Interviewer: The site on our target, the intracellular proteinase inhibitor BsuPI domain-containing protein from Bacillaceae, is mostly loop, with exposed backbone and greasy side chains beside charged ones. How does a small binder satisfy such a mixture?

The target sequence is: MKKWIWLLSVLMFLSACGQGANAPLSNGEGDEELEDSNWLFSVETDQLSNELVVKLAVTNNQEEASSIDFSSGQKYELVLLDENGSEVYRYSEGKMFTMALVHETFEPNDSKEFEERINIEDLPKGTYTLEAQFILAAIDGETWTEDGTFQKQVTVEIQ

Our 63-residue starting binder is: DNRRLVAKYRRGDIDFFLEEAAGGVFFIKAVRNGRPIMQSRIKPRSLDEAFERTREFIRKVLQ

A model of the two together, with the target as the first chain:
Amino acid sequence: MKKWIWLLSVLMFLSACGQGANAPLSNGEGDEELEDSNWLFSVETDQLSNELVVKLAVTNNQEEASSIDFSSGQKYELVLLDENGSEVYRYSEGKMFTMALVHETFEPNDSKEFEERINIEDLPKGTYTLEAQFILAAIDGETWTEDGTFQKQVTVEIQ
Amino acid sequence: DNRRLVAKYRRGDIDFFLEEAAGGVFFIKAVRNGRPIMQSRIKPRSLDEAFERTREFIRKVLQ
Repeated sequence: MKKWIWLLSVLMFLSACGQGANAPLSNGEGDEELEDSNWLFSVETDQLSNELVVKLAVTNNQEEASSIDFSSGQKYELVLLDENGSEVYRYSEGKMFTMALVHETFEPNDSKEFEERINIEDLPKGTYTLEAQFILAAIDGETWTEDGTFQKQVTVEIQ
Repeated sequence: DNRRLVAKYRRGDIDFFLEEAAGGVFFIKAVRNGRPIMQSRIKPRSLDEAFERTREFIRKVLQ
């Protein structure tokens, strides 16, 4: 039995029967839908002096090993937008990435972590939006079509 | 499509792509806002030469 609507036919996590109604889904708290995803993508930020420290993590949240294929040296993209929506930073700016096929197997609960430090010395204090995307080609040999699993948008206050 | 993307590079609002085609031919393309603005067709003797020609092309477009 599978109850999570964001899971496709293969990945549904649900239960019982019969039932009814209601008890549905344990109190209807939507936040838990993301916690049942096969993969977790987290983005954390911290401001240290004149840098914004961005930590990214991708975790295999399944009970079995699963593999990711990458098609280039660019594993992620970061874009920082000011309050008017103007781009003030992009991770890929001025970088050349070659198309290199890399296969990586994740055991259950394994994570891959990345850290990027963004110089914010010349940025006005205020509210910014950080857009983060993990970039992959396939999971378990199947071409990945992004559905939001590997995308995050985080509000950042630069002090 | 008979072309394979080999490398990409971004500077400002211009994206550059190095693509391999049949017969040892490569294309270097500059794209601004989704529109091609310049292209070069080259027949390098090695992949290293292809990358060097790409850097030269990038410098030319950005000057």

Designer: It starts by laying its first strand along that loop. Binder V6, K8 and R10 form backbone hydrogen bonds with target M99, F97 and G94, respectively, while F51, on the binder's helix, rests against target T98. All structures and binding changes here are computed predictions, not measurements.

Interviewer: Suppose I claim that R11K binds better than the starting design. Do you agree?

Designer: I disagree; it's predicted to be about equal. At this spot on the first strand, arginine and lysine both carry a positive charge and only graze target E93 and G94. The starting design remains the current lead.

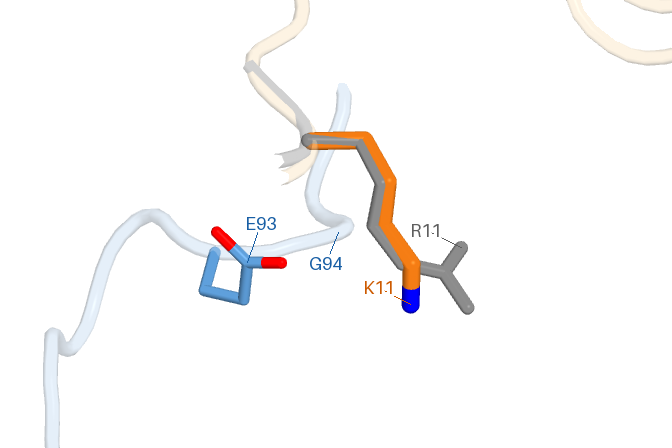
R11K near target E93 and G94, with the old side chain gray, the new one orange and target residues blue. Dashes in these pictures mark polar contacts in a single prediction; some don't hold up in repeat predictions, and the text doesn't count them.

Interviewer: How does F51L stack up against the current lead?

Designer: Ahead of it, in the prediction. Leucine keeps phenylalanine's contact with target T98, and binder A7 now reaches T98 too. The smaller side chain may let the strand settle closer. This mutant becomes the current lead.

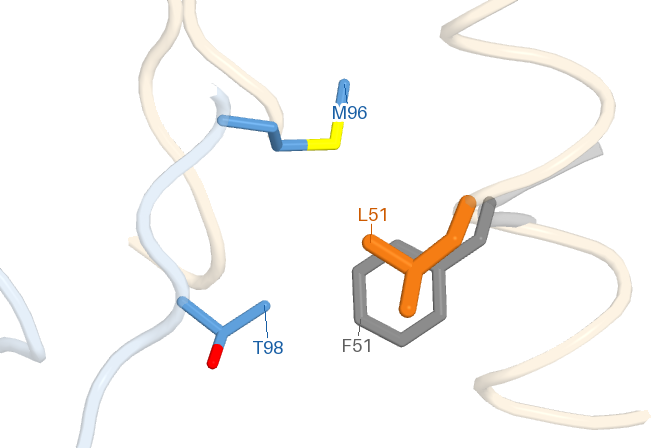
F51L with target M96 and T98.

Interviewer: What does K8L do to the interaction?

Designer: It diminishes the predicted interaction. Lysine hydrogen-bonds to target Q74 and lies against F97, whereas leucine keeps only the backbone bond to F97. Binder T54 gains contact with target M96, but that apparently cannot make up for a shorter side chain with no polar tip.

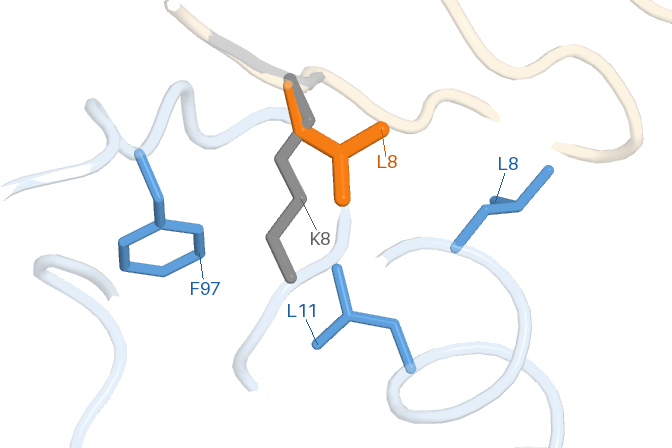
K8L with target L8, L11 and F97.

Interviewer: K8Y together with R55Y makes a better binder. Agree or disagree?

Designer: Agree, it's predicted to bind better. Y8 hydrogen-bonds to target S72 as well as Q74, and packs against target L7, S72, F97 and M99. On the helix, Y55 rests on target M96, which arginine only brushed, and binder T54 joins it. Either substitution could be responsible, and both go into the current lead.

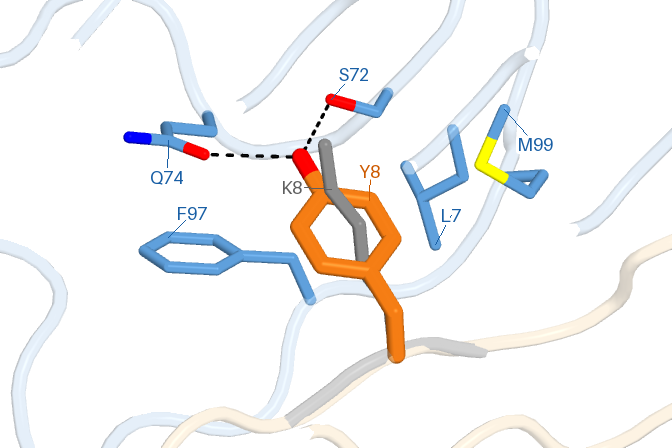
K8Y with target L7, S72, Q74, F97 and M99.

Interviewer: Where does D15N stand against that design?

Designer: The prediction puts it ahead. On the binder's second strand, aspartate skims target L8 and L11, while asparagine makes no lasting contact. Elsewhere, binder R10 gains a salt bridge to target E93. Removing a negative charge might favor approach to the acidic residues, but the explanation is indirect. D15N joins the current lead.

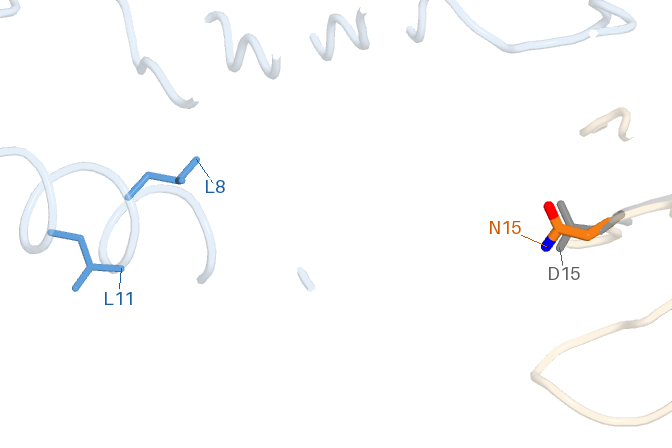
D15N with target L8 and L11.

Interviewer: How does the reversion Y8K alter the interaction?

Designer: It greatly weakens the modelled interaction. Lysine still bonds to target Q74 and touches F97 and M99, but loses S72. This isolates position 8 and suggests that tyrosine's ring and hydroxyl matter in their own right.

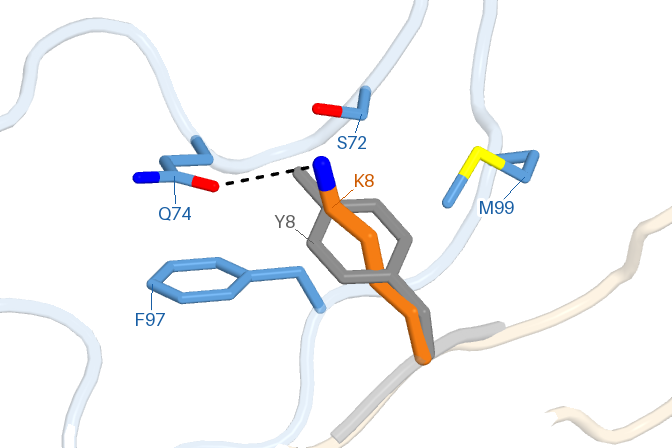
Y8K with target S72, Q74, F97 and M99.

Interviewer: Would you agree that F17Y improves on the current lead?

Designer: No, predicted binding is about equal. Neither ring holds a steady target contact from this second-strand position, so the added hydroxyl seems to have nothing to engage. F17 stays.

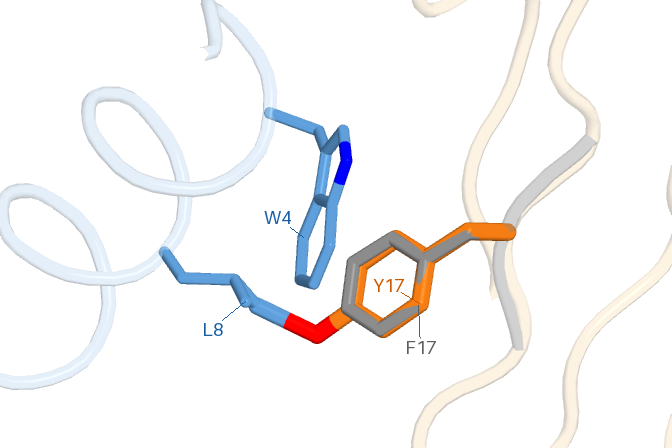
F17Y with target W4 and L8.

Interviewer: How does M38R compare?

Designer: Roughly level, as computed. This position is on the binder's fourth strand, and neither methionine nor arginine engages the target consistently. The extra charge brings no evident benefit, so M38 stays.

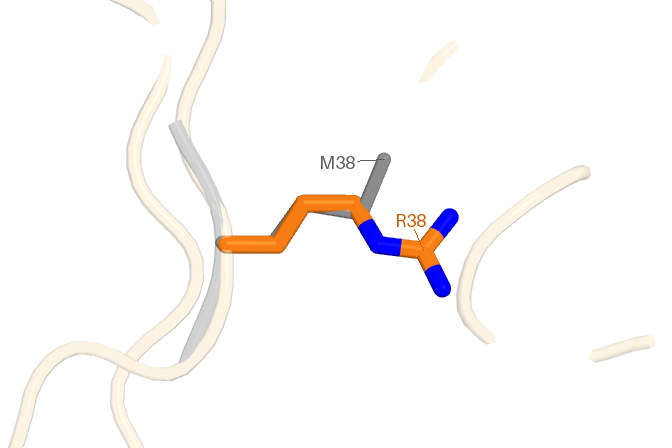
M38R, with no target residue close enough to be drawn.

Interviewer: What effect does R10H have?

Designer: It leaves the predicted interaction essentially unaltered. In the current lead, R10 forms salt bridges with target E87 and E93, but also lies against the like-charged target R90. Histidine gives up the bridges while keeping the R90 packing and the backbone bond to G94. Lost attraction and relieved repulsion may offset each other. R10 is retained.

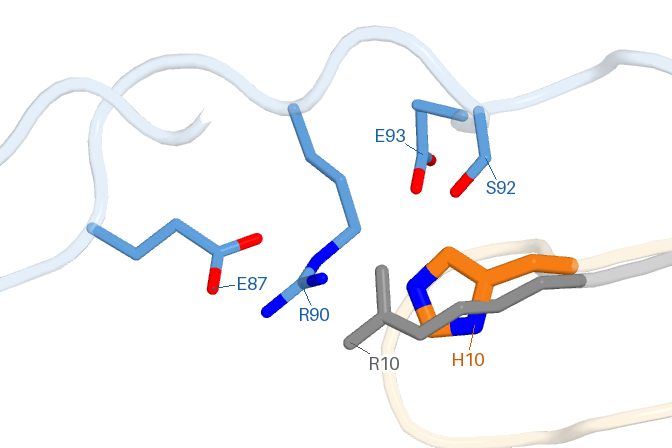
R10H with target E87, R90, S92 and E93.

Interviewer: Say I claim that A7Q with R11K binds better. Your verdict?

Designer: Disagree; it's predicted to bind far worse. In the current lead, A7 nestles against target M96 and T98, and R11 forms a salt bridge with E93. Both positions lose steady contact, and the binder sits differently. R11K was neutral earlier, so I suspect the larger, polar glutamine fits poorly, although A7Q isn't tested alone.

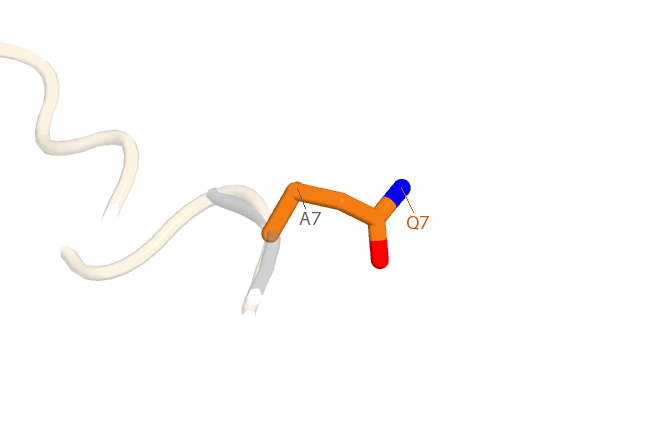
A7Q, with no target residue close enough to be drawn.

Interviewer: How does Y9I measure up against the current lead?

Designer: Far behind it, by the prediction. Tyrosine on the first strand lies across target G94, K95 and M96. With isoleucine, no reliable binding arrangement emerges, so I can't describe new contacts. Being hydrophobic is apparently not enough here.

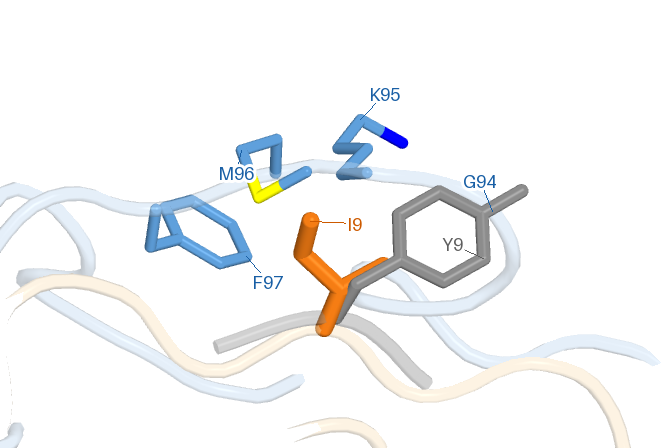
Y9I laid onto the earlier design's pose, with target G94, K95, M96 and F97.

Interviewer: And how does Y9N change the interaction?

Designer: The computed interaction is sharply diminished. Asparagine keeps none of tyrosine's contacts, and the binder takes a different position. Since a greasy and a polar replacement both fare badly, I infer that this stretch of loop favors a broad, flat ring.

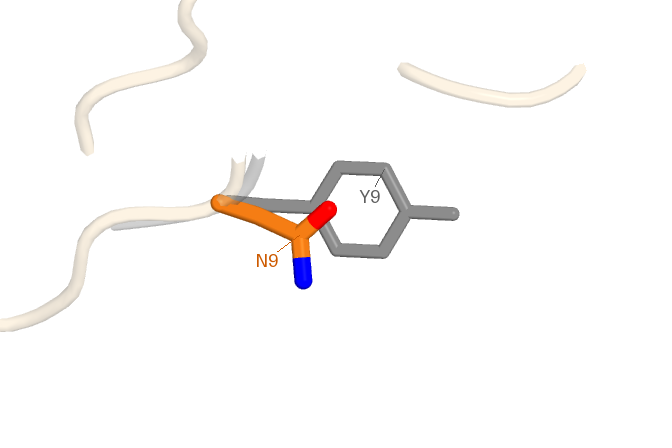
Y9N, with no target residue close enough to be drawn.

Interviewer: Y8D is a better binder than the current lead. Agree or disagree?

Designer: Disagree; it's expected to bind worse. Aspartate keeps the backbone bond to target F97 but loses tyrosine's hydrogen bonds and packing, probably because it is short and has no ring. Binder A7 also loses target M96. The contacts don't explain why this costs less than lysine does.

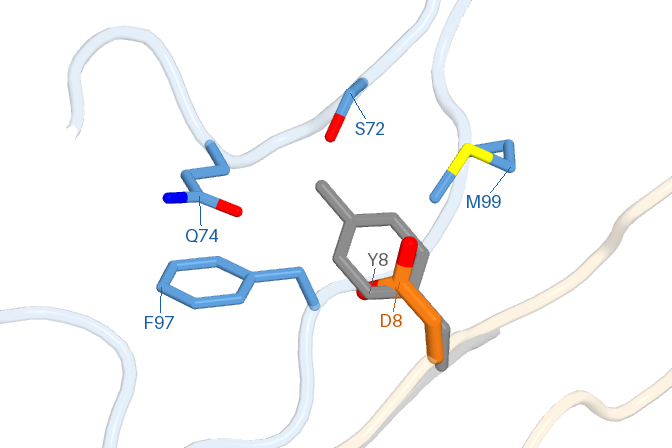
Y8D with target S72, Q74, F97 and M99.

Interviewer: Where does Y8W land?

Designer: Far behind in predicted binding. Tryptophan still packs against target S72, F97 and M99, but the hydrogen bonds to S72 and Q74 disappear and the binder shifts. Of the residues tried here, only tyrosine bonds to both, so its size and hydroxyl placement seem to count for more than aromatic character alone.

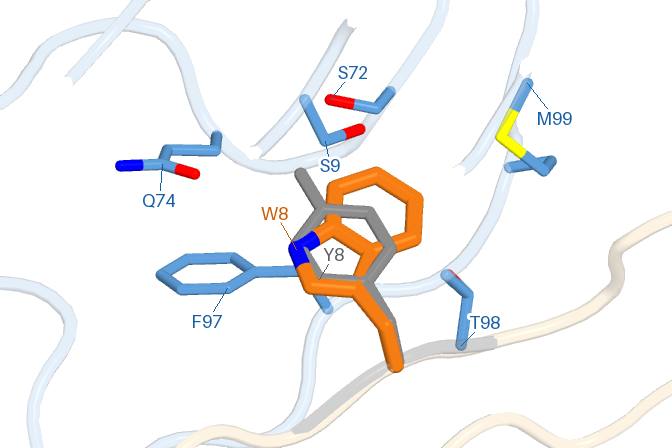
Y8W with target S9, S72, Q74, F97, T98 and M99.

Interviewer: What do R10G and E52A together do to the interaction?

Designer: They diminish it, according to the prediction. Glycine keeps the backbone bond to target G94 but loses the salt bridges and the R90 packing. On the binder's helix, neither E52 nor A52 has a persistent target contact. This mutant can't tell us which substitution is costly.

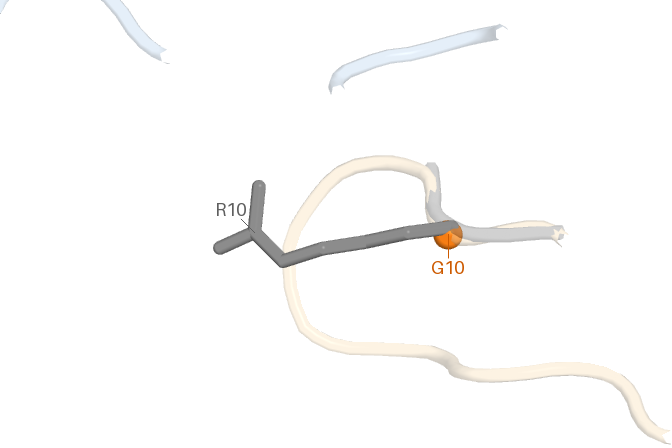
R10G, with no target residue close enough to be drawn.

Interviewer: Would you agree that R10G with R11K beats the current lead?

Designer: I'd disagree; it's predicted to be about equal. G10 again keeps just the backbone bond, and K11 only grazes target E93 and G94 where arginine made a salt bridge. Those bridges therefore look dispensable. That casts suspicion on E52A in the previous mutant, alone or combined with glycine, though its contacts offer no explanation. The current lead stands.

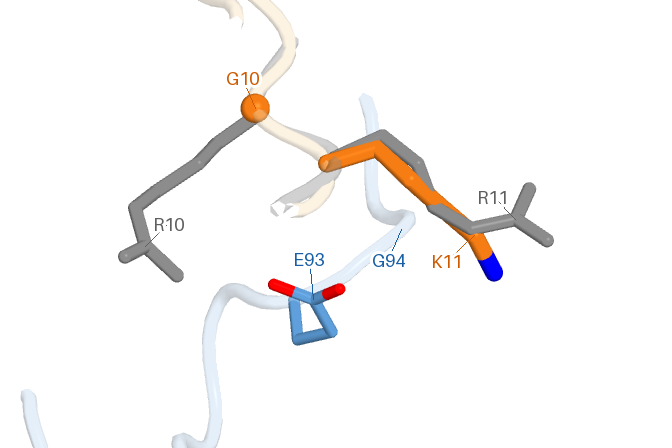
R10G and R11K with target E93 and G94.

Interviewer: Which design comes out best overall?

Designer: The one carrying K8Y, D15N, F51L and R55Y. It's predicted to bind far better than the starting design, with a confidently modelled interface.

Its sequence is: DNRRLVAYYRRGDINFFLEEAAGGVFFIKAVRNGRPIMQSRIKPRSLDEALERTYEFIRKVLQ

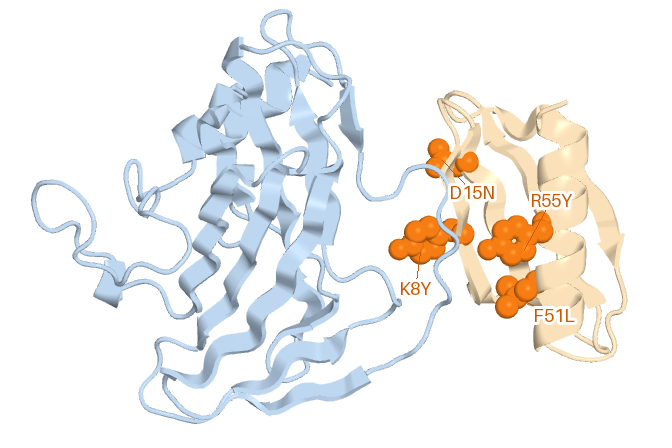
The whole final complex, with the target pale blue, the binder pale orange and side chains that differ from the start as orange spheres.

Interviewer: So what does this target want from a binder?

Designer: The predictions favor a strand that pairs its backbone with target G94, F97 and M99, with tyrosines at binder positions 8 and 9. Y8 hydrogen-bonds to target S72 and Q74 while packing against F97 and M99, and Y9 covers target G94 through M96. Position 7 probably needs to stay small, beside target M96 and T98. On the helix, leucine is favored over phenylalanine at 51, against target T98, while T54 and Y55 meet target M96, with their individual worth unresolved. Neutral asparagine is preferred to aspartate at 15.

Binder positions 10 and 11 tolerate the loss of their salt bridges, and the substitutions tried at 17 and 38 make little difference. The predictions argue against replacing either strand tyrosine, even with a larger ring at 8, and suggest caution about a bulky polar residue at 7 or removing E52.